# Substitutions in an antibody Fv against YizB

The surface that this antibody Fv covered on YizB, a putative DNA-binding protein from Actinomycetes, combined helices with strands and their connecting loop. It offered aromatic rings, charges of both signs and exposed backbone.

Target sequence: MDSDRRGQWLRGVLDICVLALLSKGESYGYQLAQALDAAGVGPIQGGTLYPVLLRLQKTGLVTAQWREGNAGPARKYYRLTDDGHAALRAGGSAWLTFVQPVNDIVTKGVTR

Starting Fv: VH: QITLKESGPTLVKPTQTLTLTCTFSGFSADDDDLRVSWIRQPPGKALEWLASIFGNDKKRYNPSLKSRLTVTKDTSKNQVVLTMTNMDPVDTATYYCARREDEGFQYWGQGTLVTVSS VL: DIQMTQSPSSLSTSVGDRVTITCRASQDIDHNLAWYQQKPGKAPKLLIYDADFLQSGVASRFSGSGSGTDFTFTISSLQPEDVATYFCQQSYRWPYTFGQGTKLEIK

Structure prediction before any mutation:
């Protein structure tokens, strides 16, 4: 997949993807990037991911806490707030509703 | 904007105690997410982490130097202070204070060269 | 302590050339590696974190790769302003440890 095209698409949806991943439990930036890559939407650069996390934190959709590992230095873990869950529900539903007709149009064009 | 600056003596005699002060702005010494570290670099050699202090007054020390190091904070002056006892000529180095973000040591002071000589 | 070993210790090459520096950890550090640039008389500057993430404001000619014990730092096309010492740092376990550095010069 063309990385420029993927980047353009991600600008519109990456925050919803991050909220959805965090709905399953708290995580830190590298784990989120790995999860996005494993799901097929990556690889995601930190220069793209961390501004999203910062924006979600500033708008009250996630919170962050430094947590120390067993024998190592702390990492910043993110988790959803109540507002974050609500934003996922609303934004996720809106995205799922929007993407269906887009997929229908594209599929017809590609298979014709 | 986050900045840090080291201050203290530039010349110390062997066996003396070194006291360095890190003065910073853009964050507070009483922040819950305080994370200031001391790191030194002998001339021409690798950087060596010395100590870190965190928001809950939690502290970490390099095990090889732990008996000689004390790190404290002064919230009224917005400062972190490093004390290193029994200085030796091998401790001659540029001493930095730095703040670590999740990305790494993003913010550094300019450093201060401390020479240990008779 | 986790020992970080860099190779080469120094490198002299030409503007426009591809530069590769390696860093080996004495034990598995997963992705917990950063790369710094340091110019004479200056504090280090963070370039790469988590092995392959480019720090904000850093030129795209810089990149990193690797995980576990073997890591690589690359400058795709050397520029005159890239003359500096480069070193890695692990953050997987206490204490933080740094590589000894690679001095990069232009022929």
């Amino acid at each position: 997949m063309d990385s420029d095209r993927r980047g353009q698409w991600l600008r519109g949806v990456l925050d919803i993807c991050v909220l959805a991943l965090l709905s399953k439990g708290e995580s830190y930036g590298y784990q989120l990037a790995q999860a996005l890559d494993a799901a097929g939407v990556g690889p995601i650069q930190g220069g793209t991911l961390y501004p999203v996390l910062l924006r979600l934190q500033k708008t009250g959709l996630v919170t962050a806490q430094w947590r120390e590992g067993n024998a190592g230095p702390a990492r910043k873990y993110y988790r959803l707030t109540d507002d974050g869950h609500a934003a996922l529900r609303a934004g996720g539903s809106a995205w799922l509703t929007f993407v269906q007709p887009v997929n229908d149009i594209v599929t017809k064009g590609v298979t014709r | 904007q986050i900045t840090l600056k080291e201050s203290g003596p530039t010349l110390v005699k062997p066996t003396q105690t070194l006291t360095l002060t890190c003065t910073f702005s853009g964050f507070s010494a009483d922040d819950d997410d305080l994370r200031v570290s001391w790191i030194r670099q002998p001339p021409g050699k690798a950087l060596e982490w010395l100590a870190s202090i965190f928001g809950n007054d939690k502290k970490r020390y390099n095990p090889s130097l732990k008996s000689r190091l004390t790190v404290t904070k002064d919230t009224s002056k917005n400062q972190v202070v490093l004390t290193m006892t029994n200085m030796d000529p091998v401790d001659t180095a540029t001493y930095y204070c730095a703040r670590r973000e999740d990305e790494g040591f993003q913010y550094w002071g300019q450093g201060t060269l401390v020479t240990v000589s008779s | 302590d986790i020992q970080m070993t860099q190779s080469p210790s120094s490198l002299s090459t030409s503007v426009g050339d591809r530069v590769t520096i390696t860093c080996r950890a004495s034990q598995d550090i997963d992705h917990n590696l950063a790369w710094y640039q340091q110019k004479p008389g200056k504090a280090p500057k963070l370039l790469i974190y988590d092995a392959d993430f480019l720090q904000s404001g850093v030129a795209s000619r810089f990149s990193g790769s690797g995980s576990g014990t073997d890591f690589t730092f690359t400058i795709s096309s050397l520029q005159p302003e890239d003359v500096a010492t480069y070193f890695c740092q692990q953050s997987y376990r206490w204490p933080y440890t740094f590589g000894q550095g690679t001095k990069l010069e232009i022929k």

All structures here were modeled, so every effect on binding is a prediction rather than a measurement. Each design made one substitution in the template, the best design up to that point. Binder residues are marked heavy or light, and numbering is sequential along each chain rather than by an antibody scheme.

## Y to W at light position 92

Light Y92, in CDR-L3, only grazed target G72 and P73. The prediction flagged W as possibly neutral for affinity, and the template stayed. The larger ring remained just as peripheral, which may explain the tolerance, although light W94 lost its hydrogen bond to target E68.

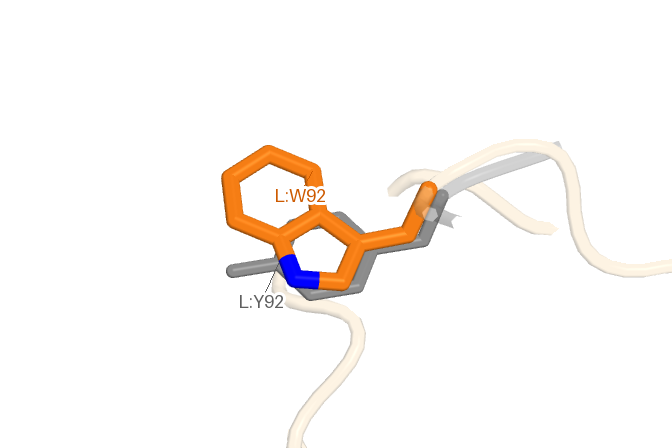
Y to W at light position 92, old side chain gray and new orange, with no target residue (blue in other close-ups) near enough to draw. Only one of the repeated predictions is pictured each time, with dashes for its possible hydrogen bonds; some don't hold up in repeat predictions, and the text doesn't count them.

## E to F at heavy position 101

Heavy E101, in CDR-H3, brushed target W66. With F, the design was predicted to be a poorer binder than the template. It could not be placed reliably on the target, so no contacts explain the loss.

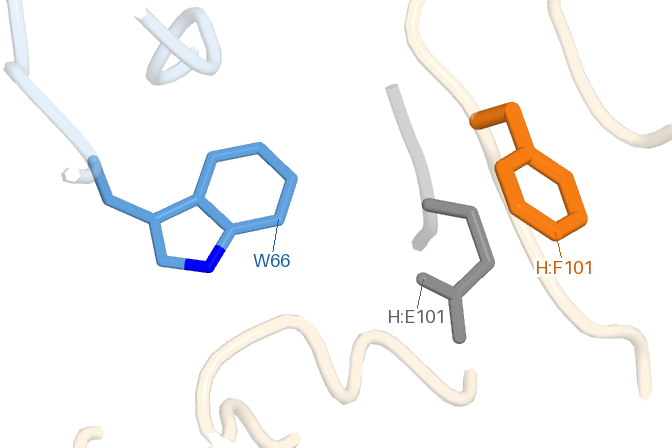
E to F at heavy position 101, with target W66.

## D to N at heavy position 102

Heavy D102 lay against target W66 and K76, formed a salt bridge with R75 and hydrogen-bonded to the K76 backbone. The N variant's computed affinity seemed to match the template's, and it was not kept. The amide made only glancing contacts, but heavy R100 and E103 gained hydrogen bonds to the target backbone, perhaps compensating.

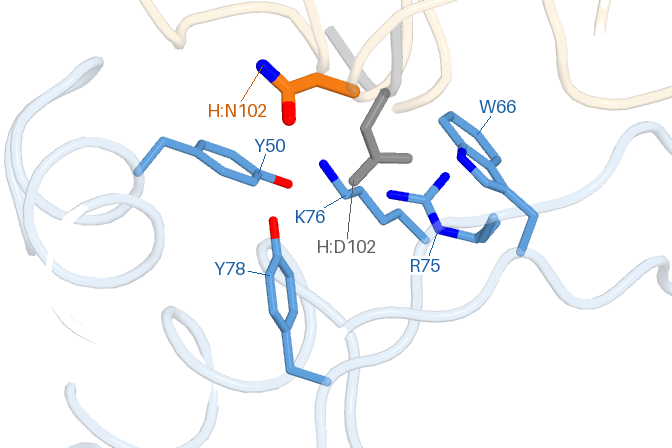
D to N at heavy position 102, with target W66, R75 and K76.

## W to F at light position 94

Light W94 hydrogen-bonded to target E68, paired backbones with A71 and rested on G72 and P73. Modeling flagged F for a possible affinity loss. No dependable pose emerged. Phenylalanine lacks the indole's hydrogen-bond donor, but whether that mattered was unclear.

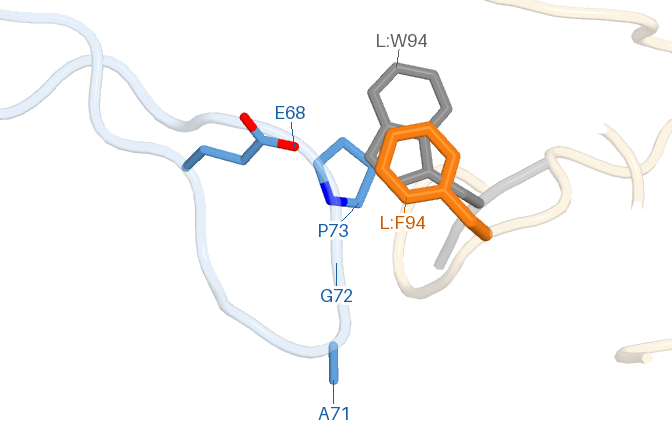
W to F at light position 94, with target E68, A71, G72 and P73.

## R to E at light position 93

Light R93 leaned against target A71. With E, the Fv was likely a poorer binder than the template, according to the prediction. Its placement was uncertain, though an acid may have been unwelcome near the target loop carrying E68.

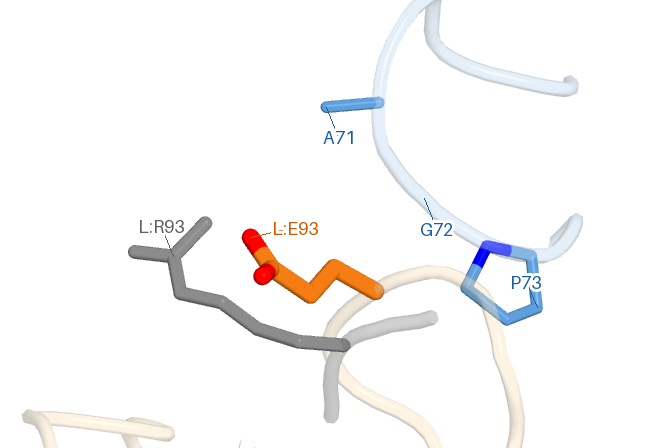
R to E at light position 93, with target A71, G72 and P73.

## R to G at heavy position 60

Heavy R60, in CDR-H2, formed a salt bridge with target E68. The G variant's predicted affinity appeared lower than the template's. The complex was too uncertain to read, but glycine cannot supply that charge pair and may also have loosened the loop.

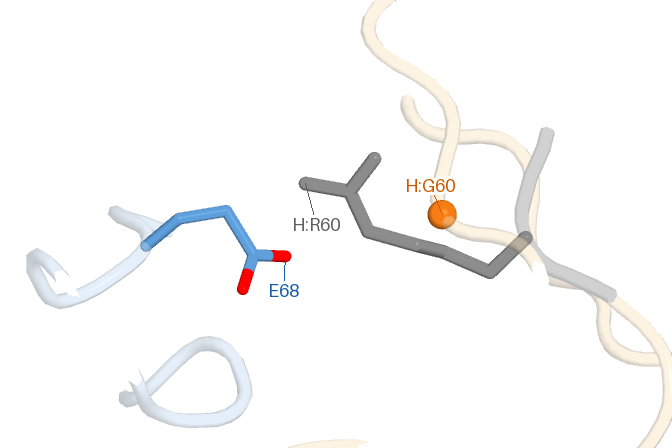
R to G at heavy position 60, with target E68.

## R to N at light position 93

This design replaced light R93, the neighbor of target A71, with a neutral amide. The computation pointed to a possible affinity loss and gave no trustworthy pose. Since both E and N fell short, losing arginine's reach or positive charge was a likelier cause than repulsion alone.

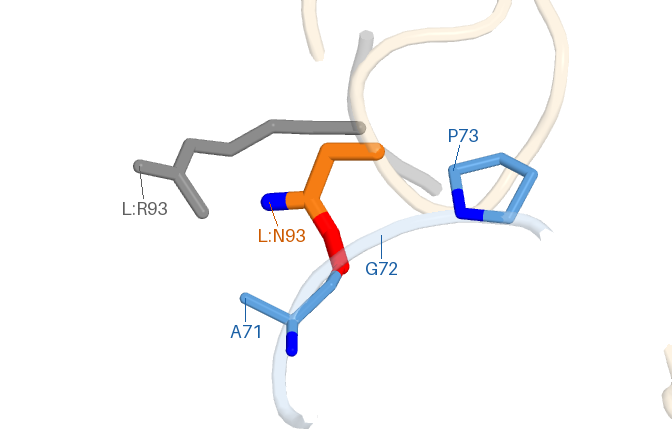
R to N at light position 93, with target A71, G72 and P73.

## R to L at heavy position 100

Heavy R100 scarcely reached target W66. Leucine there was predicted to make a poorer binder than the template. No reliable arrangement was found, although the loss hinted that arginine did more than its faint contact suggested.

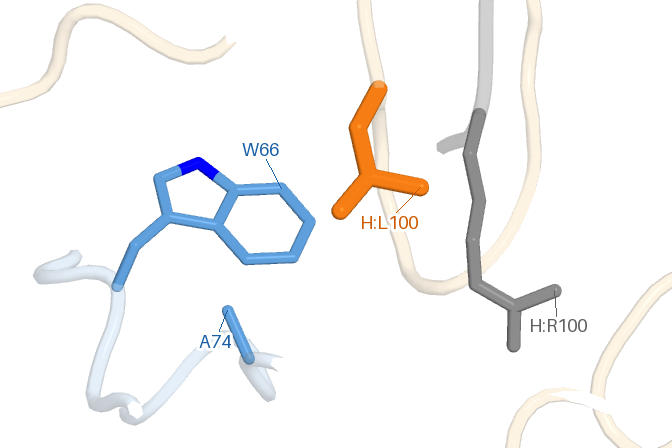
R to L at heavy position 100, with target W66 and A74.

## E to Q at heavy position 103

Heavy E103 just skimmed target Y50. Seemingly, the Q variant's modeled affinity was higher, and it became the template. Heavy Q103 settled against Y50, while heavy D102 added packing against target R75. A neutral amide probably cost less to desolvate beside an aromatic ring than a carboxylate did.

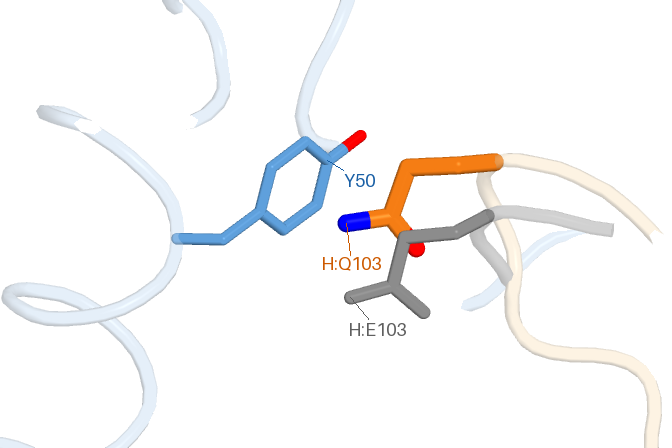
E to Q at heavy position 103, with target Y50.

## D to E at heavy position 102

Heavy D102 now contacted target W66, R75 and K76, with its salt bridge and backbone bond intact. Lengthening it to E was flagged as a possible loss of predicted affinity. The glutamate gave up both bonds, hydrogen-bonding instead to target Y78 and the G29 backbone. Given that N had been tolerated, length seemed to matter more than charge.

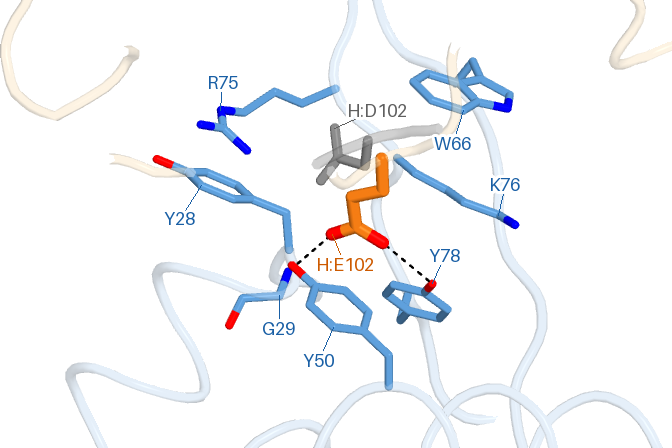
D to E at heavy position 102, with target G29, R75, K76 and Y78.

## R to M at heavy position 100

In this template, heavy R100 had no consistent target contact. The M design was expected to bind less well. Methionine reached target W66, but heavy D102 lost its salt bridge with R75 and its packing against both residues. Arginine may therefore have helped to shape CDR-H3, a role leucine presumably could not fill either.

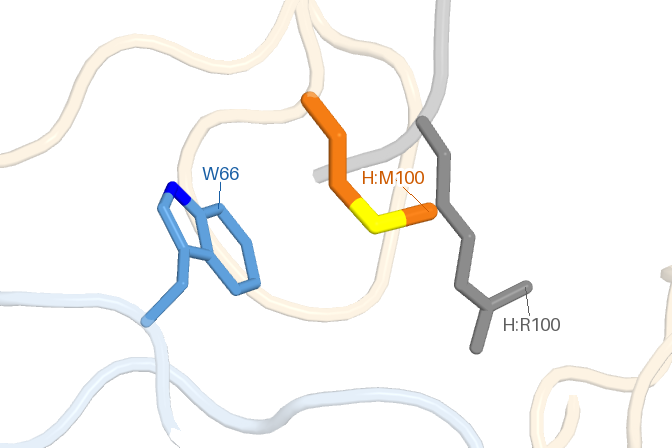
R to M at heavy position 100, with target W66.

## H to V at light position 31

Light H31, in CDR-L1, hydrogen-bonded to target Y28 and R75 and lay against Y30. The V variant's computed affinity appeared far lower than the template's. Valine kept only the Y30 contact, and heavy D102 lost its packing against target R75 and its bond to the K76 backbone. A nonpolar side chain apparently could not sustain this polar network.

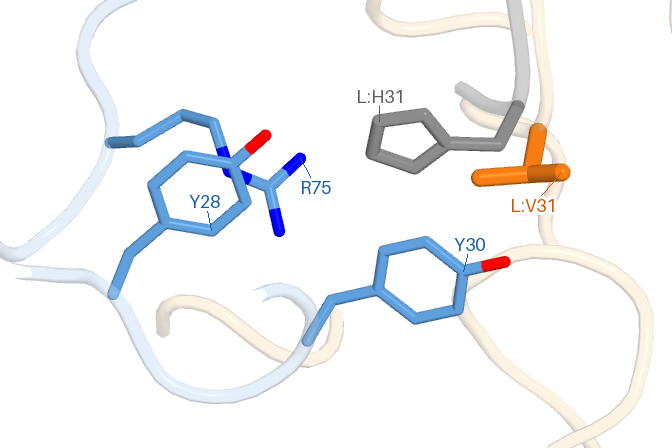
H to V at light position 31, with target Y28, Y30 and R75.

## L to V at heavy position 34

Heavy L34, in CDR-H1, made no lasting contact with the target. The prediction flagged V for a possible affinity gain, and it was carried forward. Valine only grazed target W66, but heavy D32 now met target Q65 and paired backbones with W66, while heavy D33 hydrogen-bonded to target Q57. The smaller residue probably let CDR-H1 settle differently, outweighing contacts lost by heavy D102 and light W94.

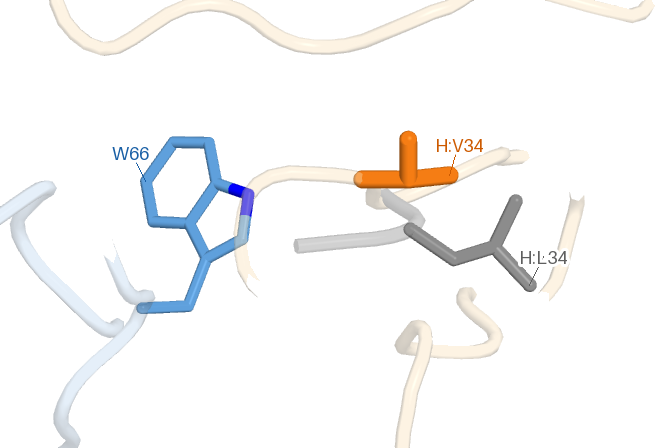
L to V at heavy position 34, with target W66 and the old binder laid onto the new pose.

## R to M at heavy position 100, with heavy V34

In the updated template, heavy R100 rested against target W66. Here M was predicted to make a far poorer binder. Methionine retained that contact, yet heavy D102 lost its packing against target R75 and K76 and its bond to the K76 backbone. Again, arginine seemed to support the neighboring loop residues.

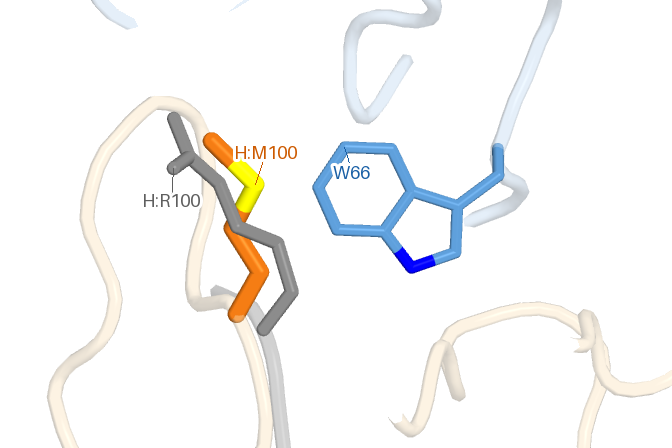
R to M at heavy position 100, with target W66.

## V to Y at heavy position 34

Heavy V34 lay at the fringe of target W66. The Y variant's modeled affinity seemed lower than the template's. Tyrosine touched W66 just as lightly, while heavy D32 lost its hold on target Q65 and W66, and heavy D33 left target A64. Bulk probably disturbed the loop arrangement that valine allowed.

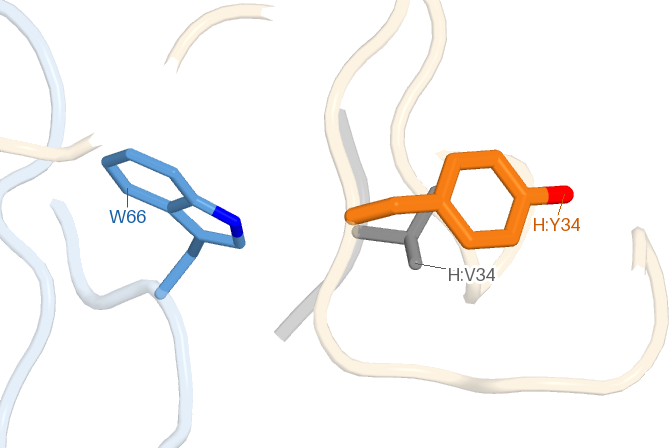
V to Y at heavy position 34, with target W66.

## R to M at heavy position 35

Heavy R35 sat against target W66 and hydrogen-bonded to the A74 backbone. Modeling flagged M for a possible affinity gain, and this design became the template. Methionine kept the W66 contact without the bond, and light W94 gained a hydrogen bond to the target P73 backbone. A flexible nonpolar chain plausibly suited the indole while removing positive charge near a basic stretch of the target.

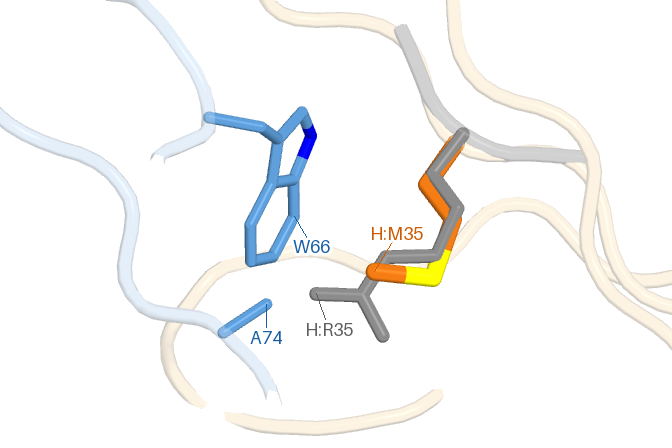
R to M at heavy position 35, with target W66 and A74.

## F to D at heavy position 54

Heavy F54, in CDR-H2, covered target W66 and A74. With D, the Fv was predicted to be a poorer binder than the template. Aspartate found no stable partner, and light W94 lost its bond to the target P73 backbone. A short, charged side chain was probably a poor match for this nonpolar patch.

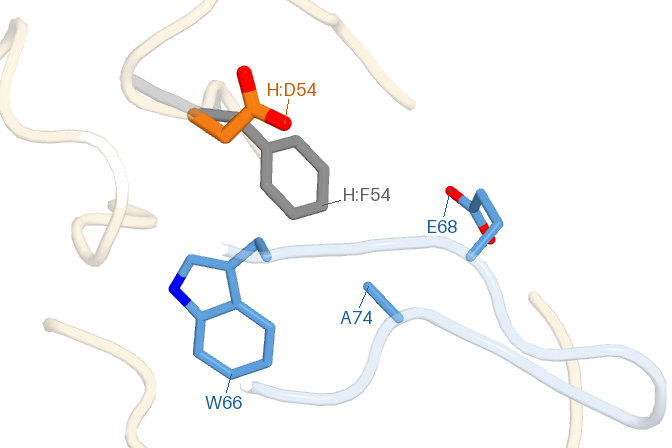
F to D at heavy position 54, with target W66, E68 and A74.

## W to M at light position 94

Light W94 now hydrogen-bonded to target E68 and the P73 backbone and rested on P73. The M variant's computed affinity was seemingly unchanged, and the template stayed. Methionine merely brushed E68, and heavy F54 and light Y96 lost some packing. New contacts from light Y49 to target G46 and light Y92 to target P73 may have compensated. Why M was tolerated when F was not remained unclear, especially as their templates differed.

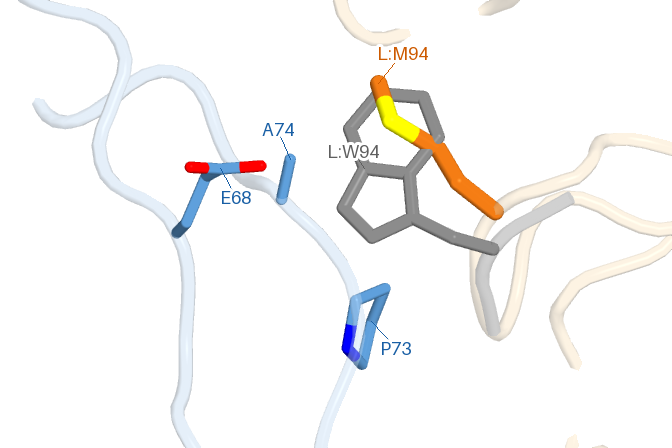
W to M at light position 94, with target E68, P73 and A74.

## The resulting Fv

The best design combined E to Q at heavy position 103, L to V at heavy position 34 and R to M at heavy position 35. It was predicted to be a far better binder than the starting Fv, with a confidently modeled interface.

Final Fv: VH: QITLKESGPTLVKPTQTLTLTCTFSGFSADDDDVMVSWIRQPPGKALEWLASIFGNDKKRYNPSLKSRLTVTKDTSKNQVVLTMTNMDPVDTATYYCARREDQGFQYWGQGTLVTVSS VL: DIQMTQSPSSLSTSVGDRVTITCRASQDIDHNLAWYQQKPGKAPKLLIYDADFLQSGVASRFSGSGSGTDFTFTISSLQPEDVATYFCQQSYRWPYTFGQGTKLEIK

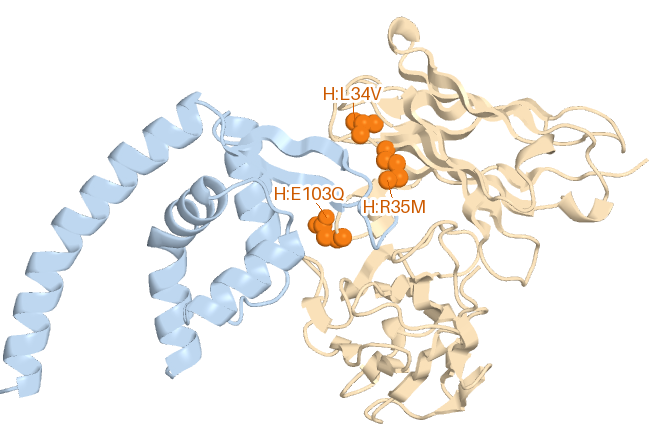
The whole final complex, target pale blue and binder pale orange, with side chains that differ from the start as orange spheres.

## What YizB wanted from a binder

Around target W66, the predictions favored nonpolar packing from heavy M35 and F54, with a compact residue at heavy position 34 that apparently let heavy D32 and D33 engage. Beside target Y50, they preferred a neutral amide to an acid at heavy position 103.

Target R75 and K76 were met by the acids heavy E101, heavy D102 and light D50. Here the predictions favored a short polar residue at heavy position 102, arginine at heavy position 100, and histidine at light position 31, beside target Y30. Along the target loop, heavy K58 and R60 paired with E68, arginine was preferred at light position 93, and light position 94 accepted W or M.

The largest predicted losses came from placing nonpolar residues at light position 31 and heavy position 100. The predictions also argued against bulk at heavy position 34, extra length at heavy position 102, an acid at heavy position 54, glycine at heavy position 60, and phenylalanine at heavy position 101 or light position 94. Overall, they favored side chains that both suited their own patch of target and kept their neighbors in contact.